Substitutions in a minibinder against integration host factor subunit alpha

The target is integration host factor subunit alpha from a Deltaproteobacteria bacterium.

Target sequence: MTKTDLVEVIYERVGLSRREAAEAVDSVLEIIKDSLRRGEKVKISGFGSFVVSQKRARRGRNPQTGAPLIIGSRCVLSFKASDILKQRLL

Starting binder sequence: SSLEDLFEKVSKKVKSKRVKKFYKSALEEYMEEGEEEEEEDEEEESEENLLAQAFLKFIGKAIEKEDPEKALELLEGFAKSAQEDLS

Folding the sequences together gives this model.
């Protein structure tokens, strides 16, 4: 789902104009980014949390040769659904 | 109050009065429903973080009632969009 898709969902389901929805989305994305840069978690009670996985450089294996290699560090952001939300998906 | 200081900071990013009212309503509802102790949250997260939580929960609740998969897709979409700017 792209940022434009987020705006459309908010427009359709929340009743803000598209311009207003775009402003809301932009502000929230900035807040999420700033919070995560500070090392804060963004947890949404009843839905889940945004999780940042910071991978340090590590030794891995080449899957074709099995030879050791160094995997560079990564910062991965994902959303982890809570059990409450998962139950609603069933 | 701290809520007005927070809304004033958001006002620099958002011009629409309706969007400001939306955030205020979402935060008030979140505070009423989320009676979890801030102590449990340990992180002592910023007021801005709390506003984002309220916003996302409010939107998620508005969608989830009819389409919980769509609510999850929305939240995952926010993570993807934020990821693009984190680098």
């Amino acid at each position: 789902m792209t940022k434009t898709d987020l705006v459309e969902v908010i427009y359709e389901r929340v009743g803000l104009s598209r311009r207003e929805a775009a402003e809301a989305v932009d502000s929230v994305l900035e807040i999420i980014k700033d919070s995560l840069r500070r090392g804060e978690k963004v947890k949404i009670s009843g839905f889940g949390s945004f999780v940042v996985s910071q991978k340090r450089a590590r030794r891995g294996r080449n899957p074709q040769t099995g030879a050791p290699l160094i995997i560079g560090s990564r910062c991965v952001l994902s959303f982890k659904a809570s059990d409450i939300l998962k139950q609603r998906l069933l | 109050s701290s809520l007005e200081d927070l809304f004033e900071k958001v006002s620099k990013k958002v011009k629409s009065k309706r969007v400001k009212k939306f955030y205020k309503s979402a935060l008030e509802e979140y505070m009423e429903e989320g009676e979890e102790e801030e102590e449990e949250d340990e992180e002592e997260e910023s007021e801005e973080n709390l506003l984002a939580q309220a916003f996302l929960k409010f939107i998620g609740k508005a969608i989830e009632k009819e389409d919980p998969e769509k609510a999850l897709e929305l939240l995952e979409g926010f993570a993807k969009s934020a990821q693009e700017d984190l680098s």

All structures and outcomes here come from computational prediction, and none has been measured in an experiment.

1. Does the K15R/L74F mutant improve predicted binding over the starting binder, the first template? Result: No, it is about level, and the template stays. Binder loop residue 15, which only grazes target E23 as lysine, makes a backbone hydrogen bond to it as arginine. In helix 4, phenylalanine keeps leucine's contacts with target M1, L6 and V9 and also reaches I10. The additions bring no net gain, perhaps because leucine already covers this hydrophobic patch adequately.

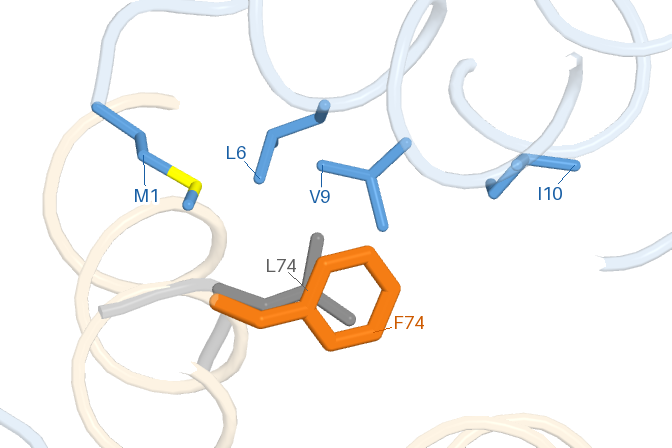
L74F beside target M1, L6, V9 and I10, with the old side chain gray, the new one orange and target residues blue. Throughout, dashed lines are the polar contacts of just the one model drawn; the text goes by what most predictions agree on, which may be fewer bonds.

2. Would E36Q be predicted to mature affinity? Result: No, predicted affinity stays flat, and the template is unchanged. This binder loop position has no lasting contact with the target as glutamate or glutamine, which probably explains why removing its charge matters little.

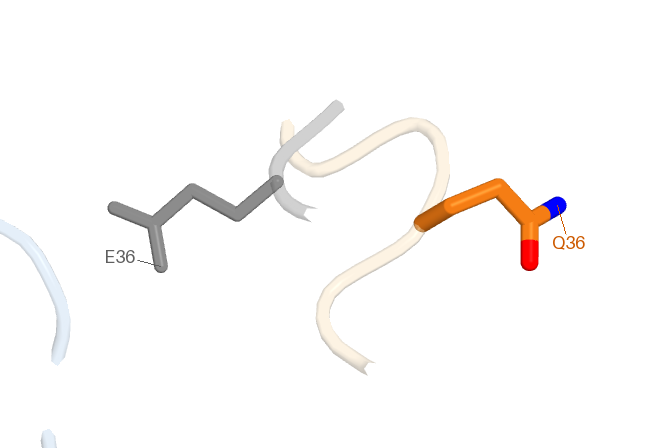
E36Q, with the old binder overlaid on the new pose and no target residue near enough to draw.

3. Is F55S predicted to be affinity-enhancing, affinity-reducing or neutral? Result: Neutral, and it is not adopted. Phenylalanine in binder helix 3 lies against target I10, A24 and V28, whereas serine meets only I31. Losing a ring from a hydrophobic surface would usually be costly. New contacts elsewhere, including a salt bridge from binder K13 to target E30, may compensate.

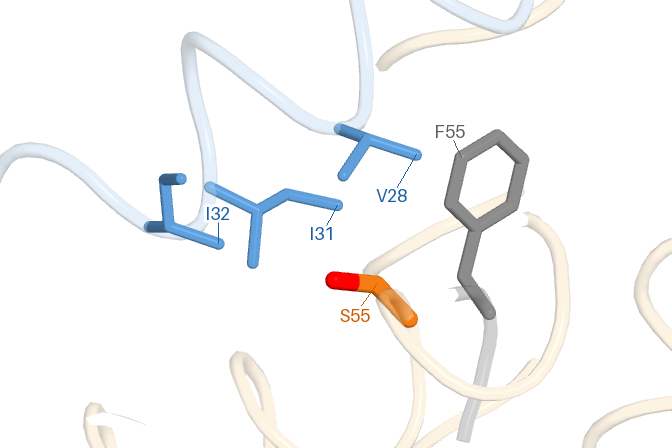
F55S near target V28, I31 and I32, with the old binder overlaid on the new pose.

4. Is K13R with K70L a good or bad idea for predicted binding? Result: A good idea; predicted affinity rises, and this mutant becomes the template. In binder helix 1, lysine only brushes target S27 and I31, but arginine rests on I31 and forms a salt bridge with D34. In helix 4, leucine replaces a lysine that scarcely meets the target and settles against target V9 and R13. Both give a marginal position a firmer role, through charge pairing or nonpolar contact, but their contributions cannot be separated.

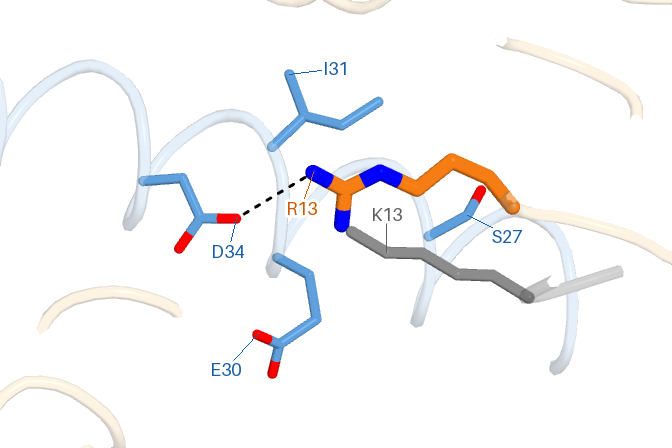
K13R among target S27, E30, I31 and D34.

5. Does L56N represent an improvement in modelled binding? Result: No, it is a large regression and is discarded. Leucine in binder helix 3 fits against target V28, I44 and F50, and asparagine keeps only I44. The likely cost is a polar amide in a hydrophobic pocket that offers it little to hydrogen-bond with.

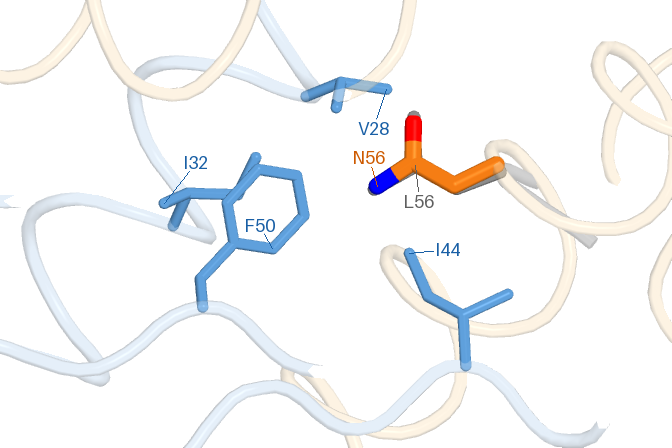
L56N among target V28, I32, I44 and F50.

6. Would D85L count as an affinity-maturing change in the predictions? Result: Yes, predicted affinity improves, and D85L joins K13R and K70L in the template. Aspartate near the end of binder helix 4 forms a salt bridge with target K33 but sits close to the like-charged E30. Leucine lies along target L29, E30 and K33, and backbone hydrogen bonds to target R37 appear at binder positions 85 and 86. Relief of repulsion and added nonpolar contact apparently outweigh the lost bridge.

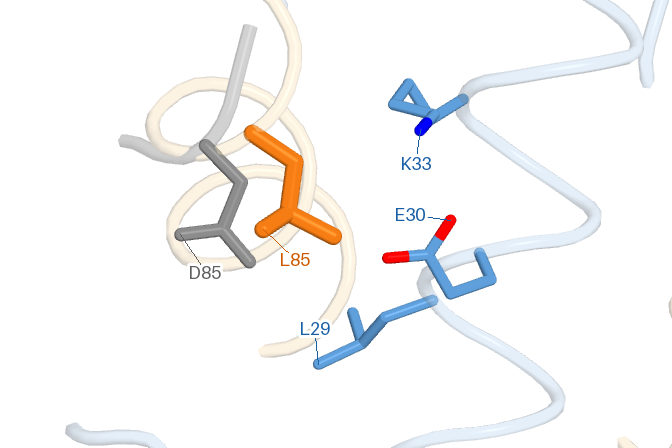
D85L beside target L29, E30 and K33.

7. How does Q83D classify in predicted affinity: enhancing, reducing or neutral? Result: Neutral, so the template keeps glutamine. Both residues at this helix 4 position touch target L77 and hydrogen-bond to its backbone. Aspartate gains a salt bridge with target R74 but gives up V76, while binder L85 and L86 lose their bonds to target R37. The gains and losses may cancel.

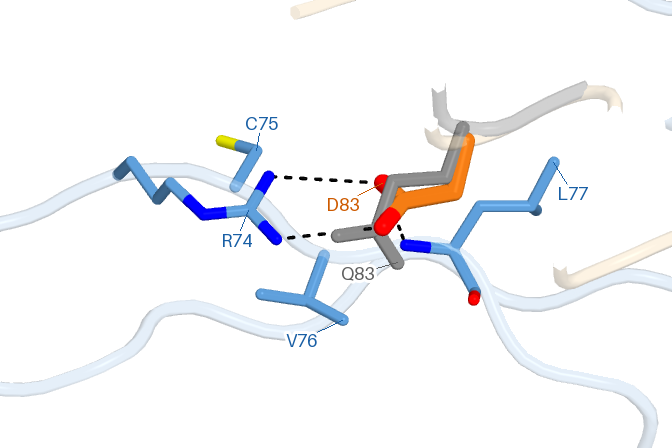
Q83D beside target R74, C75, V76 and L77.

8. Is K80N a good or bad idea for modelled binding? Result: Neither; predicted binding holds steady, and the template stays. Lysine in binder helix 4 just skims target M1, and asparagine just skims target L77. The position seems too peripheral for this swap to matter.

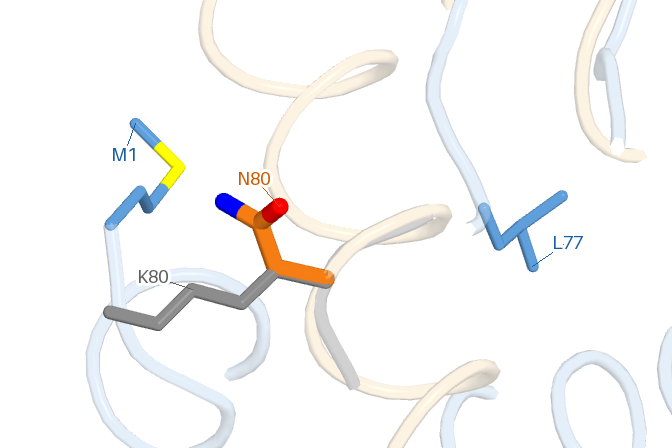
K80N near target M1 and L77.

9. Does the E76K/F78M mutant improve computed binding? Result: No, it is neither better nor worse, and neither substitution is kept. Both lie in binder helix 4. Position 76 makes only glancing contact with target F79, whichever charge it carries. At 78, methionine retains phenylalanine's contacts with target V28, L29 and F50 but loses L6 and V25. A flexible hydrophobic side chain seems able to stand in for the ring in this pairing.

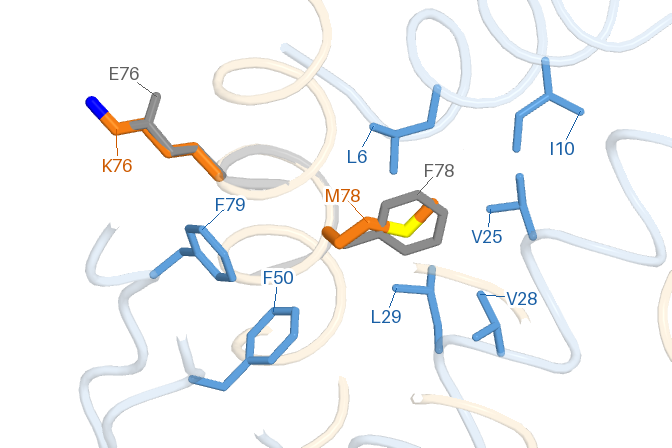
F78M and E76K with target L6, I10, V25, V28, L29, F50 and F79.

10. Would R18W with E73Q be expected to mature affinity? Result: No, predicted affinity erodes sharply, and the template is retained. Arginine in binder helix 2 forms a salt bridge with target E20 and a hydrogen bond to the backbone of G15. Tryptophan leans on target V14 and G15 but makes neither polar bond. Position 73 in helix 4 hardly reaches target M1 before or after, so losing the arginine is the likelier cause, though it is not tested alone.

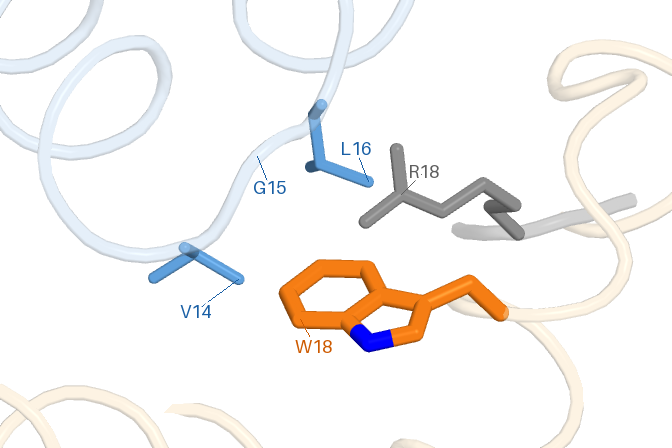
R18W near target V14, G15 and L16, with the old binder overlaid on the new pose.

11. Is E64A enhancing, reducing or neutral for predicted affinity? Result: Neutral, and it is not carried forward. Glutamate in binder helix 3 touches target F47 and forms a salt bridge with R88. Alanine still meets F47 and makes a backbone hydrogen bond to R88, which suggests that this bridge is dispensable.

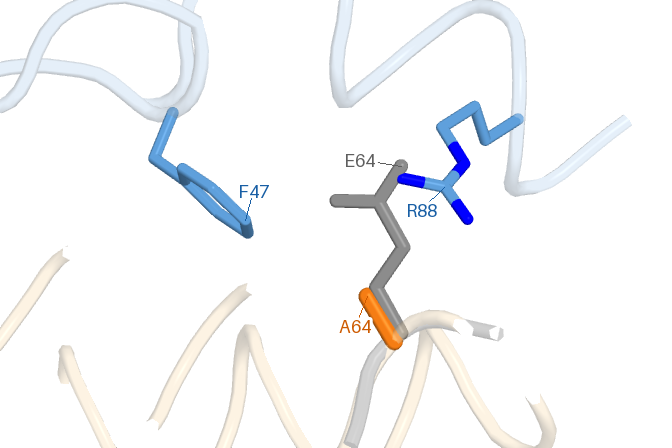
E64A beside target F47 and R88.

12. Is combining F78M with Q83D a good or bad idea in the model? Result: A bad idea; predicted binding drops, and the template stands. As before, methionine loses target L6 and V25, and aspartate trades target V76 for a bridge to R74. Binder A82 also leaves target I32, and binder L85 loses target E30 and R37. Each substitution appeared earlier in a neutral mutant, so small losses along helix 4 may be adding up.

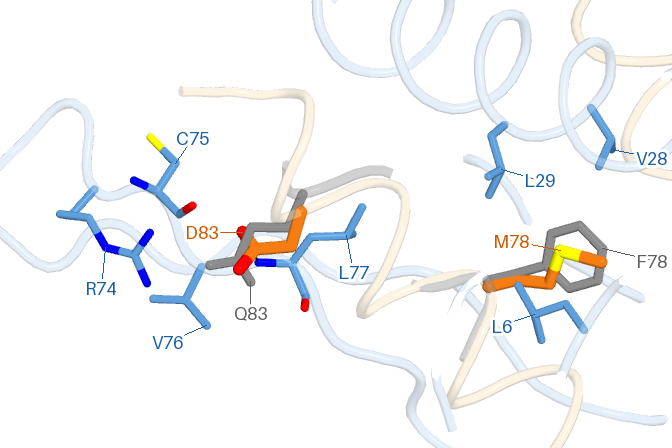
F78M and Q83D with target L6, V28, L29, R74, C75, V76 and L77.

13. Does the R13K/G60L mutant represent an improvement in predicted binding? Result: No, it is a regression and is set aside. Lysine at binder position 13 preserves arginine's contact with target I31 and bridge to D34. Leucine at 60, in helix 3, presses on target F47, which glycine only grazes. Meanwhile binder K57 loses target F47, and binder L70 loses target R13. Crowding by the new leucine is plausible, but the reversion to lysine could also contribute.

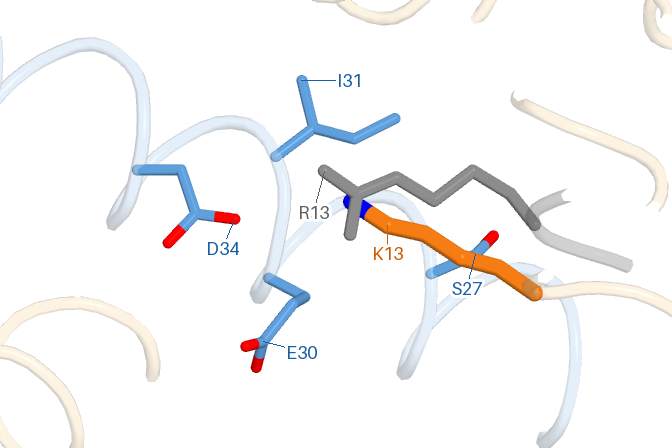
R13K among target S27, E30, I31 and D34.

14. Would V19A be considered affinity-maturing in the model? Result: No, predicted affinity falls steeply, so valine stays. In binder helix 2, valine nestles against target E20 and A24, while alanine only brushes L16 and E20. Binder V14 and K15 also lose their hold on target E23, and binder Y23 loses its hydrogen bond to target S27. Valine's branched side chain probably seats this whole stretch.

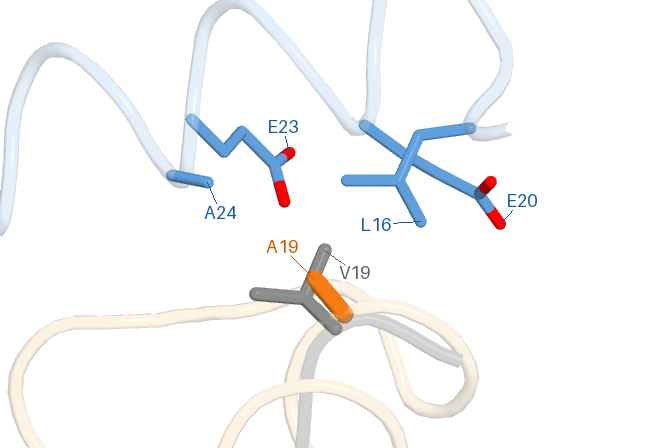
V19A near target L16, E20, E23 and A24.

15. Is E76V computed to enhance affinity, reduce it or leave it alone? Result: It reduces predicted affinity and is dropped. Valine in binder helix 4 makes fuller contact with target F79 than glutamate does, although binder L70 loses target R13. The contacts do not clearly explain the decline; valine's modest helix propensity is one possibility.

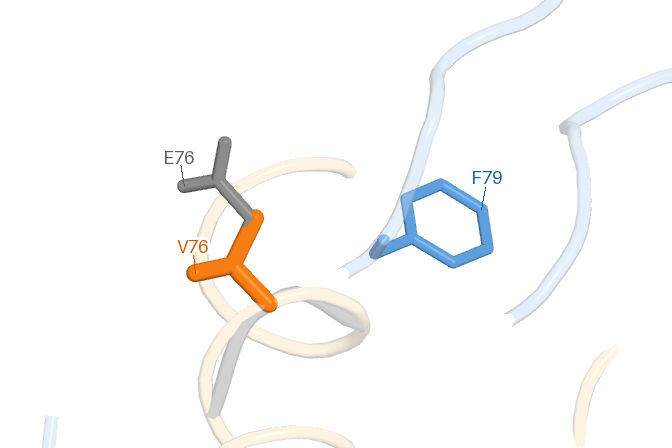
E76V beside target F79.

16. Is E45D with G77N a good or bad idea for predicted binding? Result: A bad idea; predicted binding drops sharply, and the template stays. Shortening binder loop residue 45 removes only faint contacts with target E40 and K41. In helix 4, asparagine pushes against target M1 and L6, which glycine scarcely touches, and binder D67 and L70 both lose target R13. The added side chain may displace the helix, though the pairing leaves this uncertain.

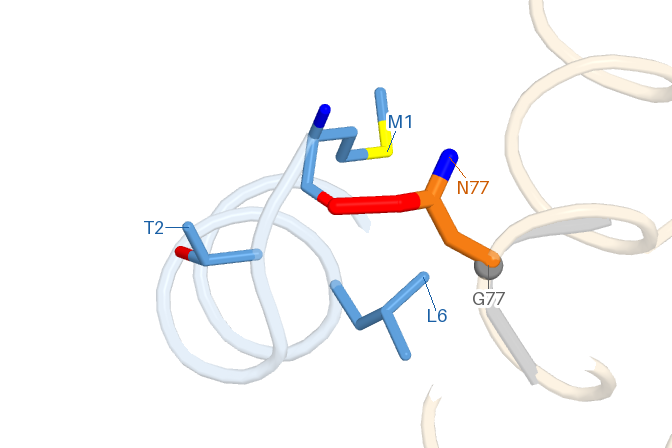
G77N beside target M1, T2 and L6.

17. Does the E73L/G77Y mutant improve modelled binding? Result: No, it is a large regression, and neither substitution is kept. Binder position 73 remains at the fringe of target M1. Tyrosine at 77 spreads over target M1, T2, K3 and L6, yet binder D67 again loses its bridge to target R13, and binder Q53 again leaves target I44. Similar losses with asparagine and tyrosine suggest that there is little room here, although neither is tested alone.

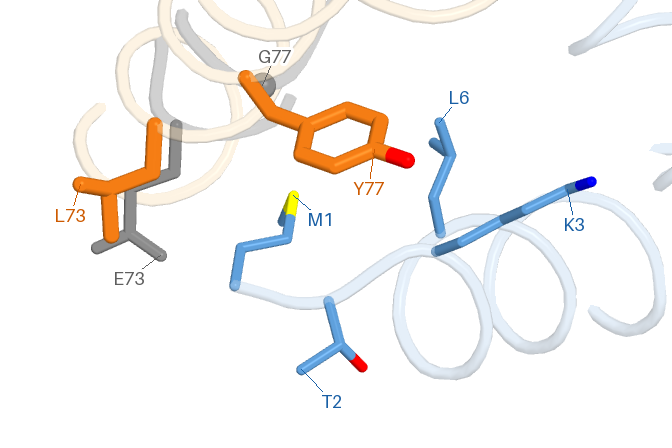
G77Y and E73L with target M1, T2, K3 and L6.

18. Would E48W be predicted to mature affinity? Result: No, it erodes predicted affinity, and the template is unchanged. Glutamate in binder helix 3 forms a salt bridge with target R38, despite lying near the like-charged D34. Tryptophan gives up the bridge and touches target I31, which binder L51 then loses. The ring seems to take over an existing contact at the price of a charge pair.

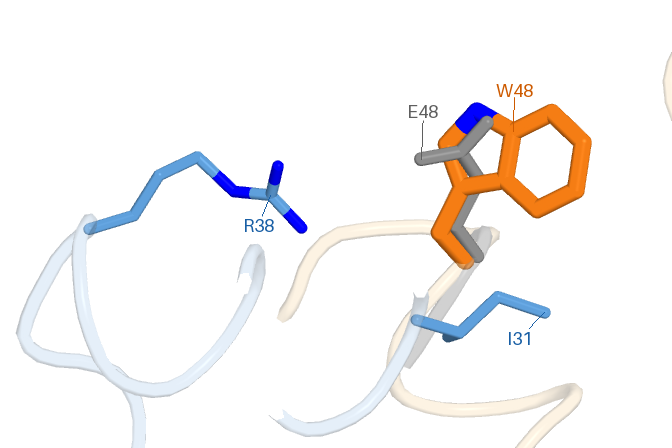
E48W beside target I31 and R38.

The best design overall is the mutant from trial 6, carrying K13R, K70L and D85L. Its predicted binding is far better than the starting binder's, and its interface is modelled with confidence.

Final binder sequence: SSLEDLFEKVSKRVKSKRVKKFYKSALEEYMEEGEEEEEEDEEEESEENLLAQAFLKFIGKAIEKEDPELALELLEGFAKSAQELLS

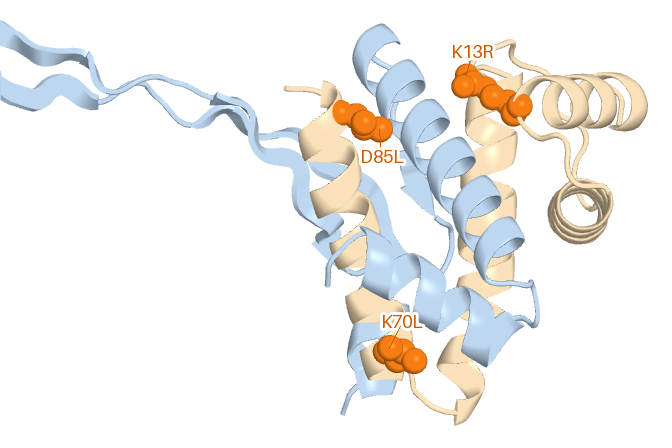
The whole final complex, with the target pale blue, the binder pale orange and side chains that differ from the start as orange spheres.

What does this target want from a binder? The predictions favor a hydrophobic center, with leucine at binder position 56 against target V28, I44 and F50, a large nonpolar residue at 78, and valine at 19 against target E20 and A24. Toward the edges, they favor leucine at 85 along target L29, E30 and K33, and the combination of arginine at 13, facing target D34, with leucine at 70, facing target V9 and R13. They also favor keeping binder E48 opposite target R38 and, less certainly, binder R18 opposite target E20. Binder positions 36, 55, 64 and 80 tolerate the substitutions tried.

The predictions argue against a polar residue at binder position 56, a smaller one at 19, valine at 76, tryptophan in place of the charges at 18 or 48, and F78M together with Q83D. Glycines 77 and, more tentatively, 60 look best left small, since extra contact there comes with losses elsewhere in the modelled interface.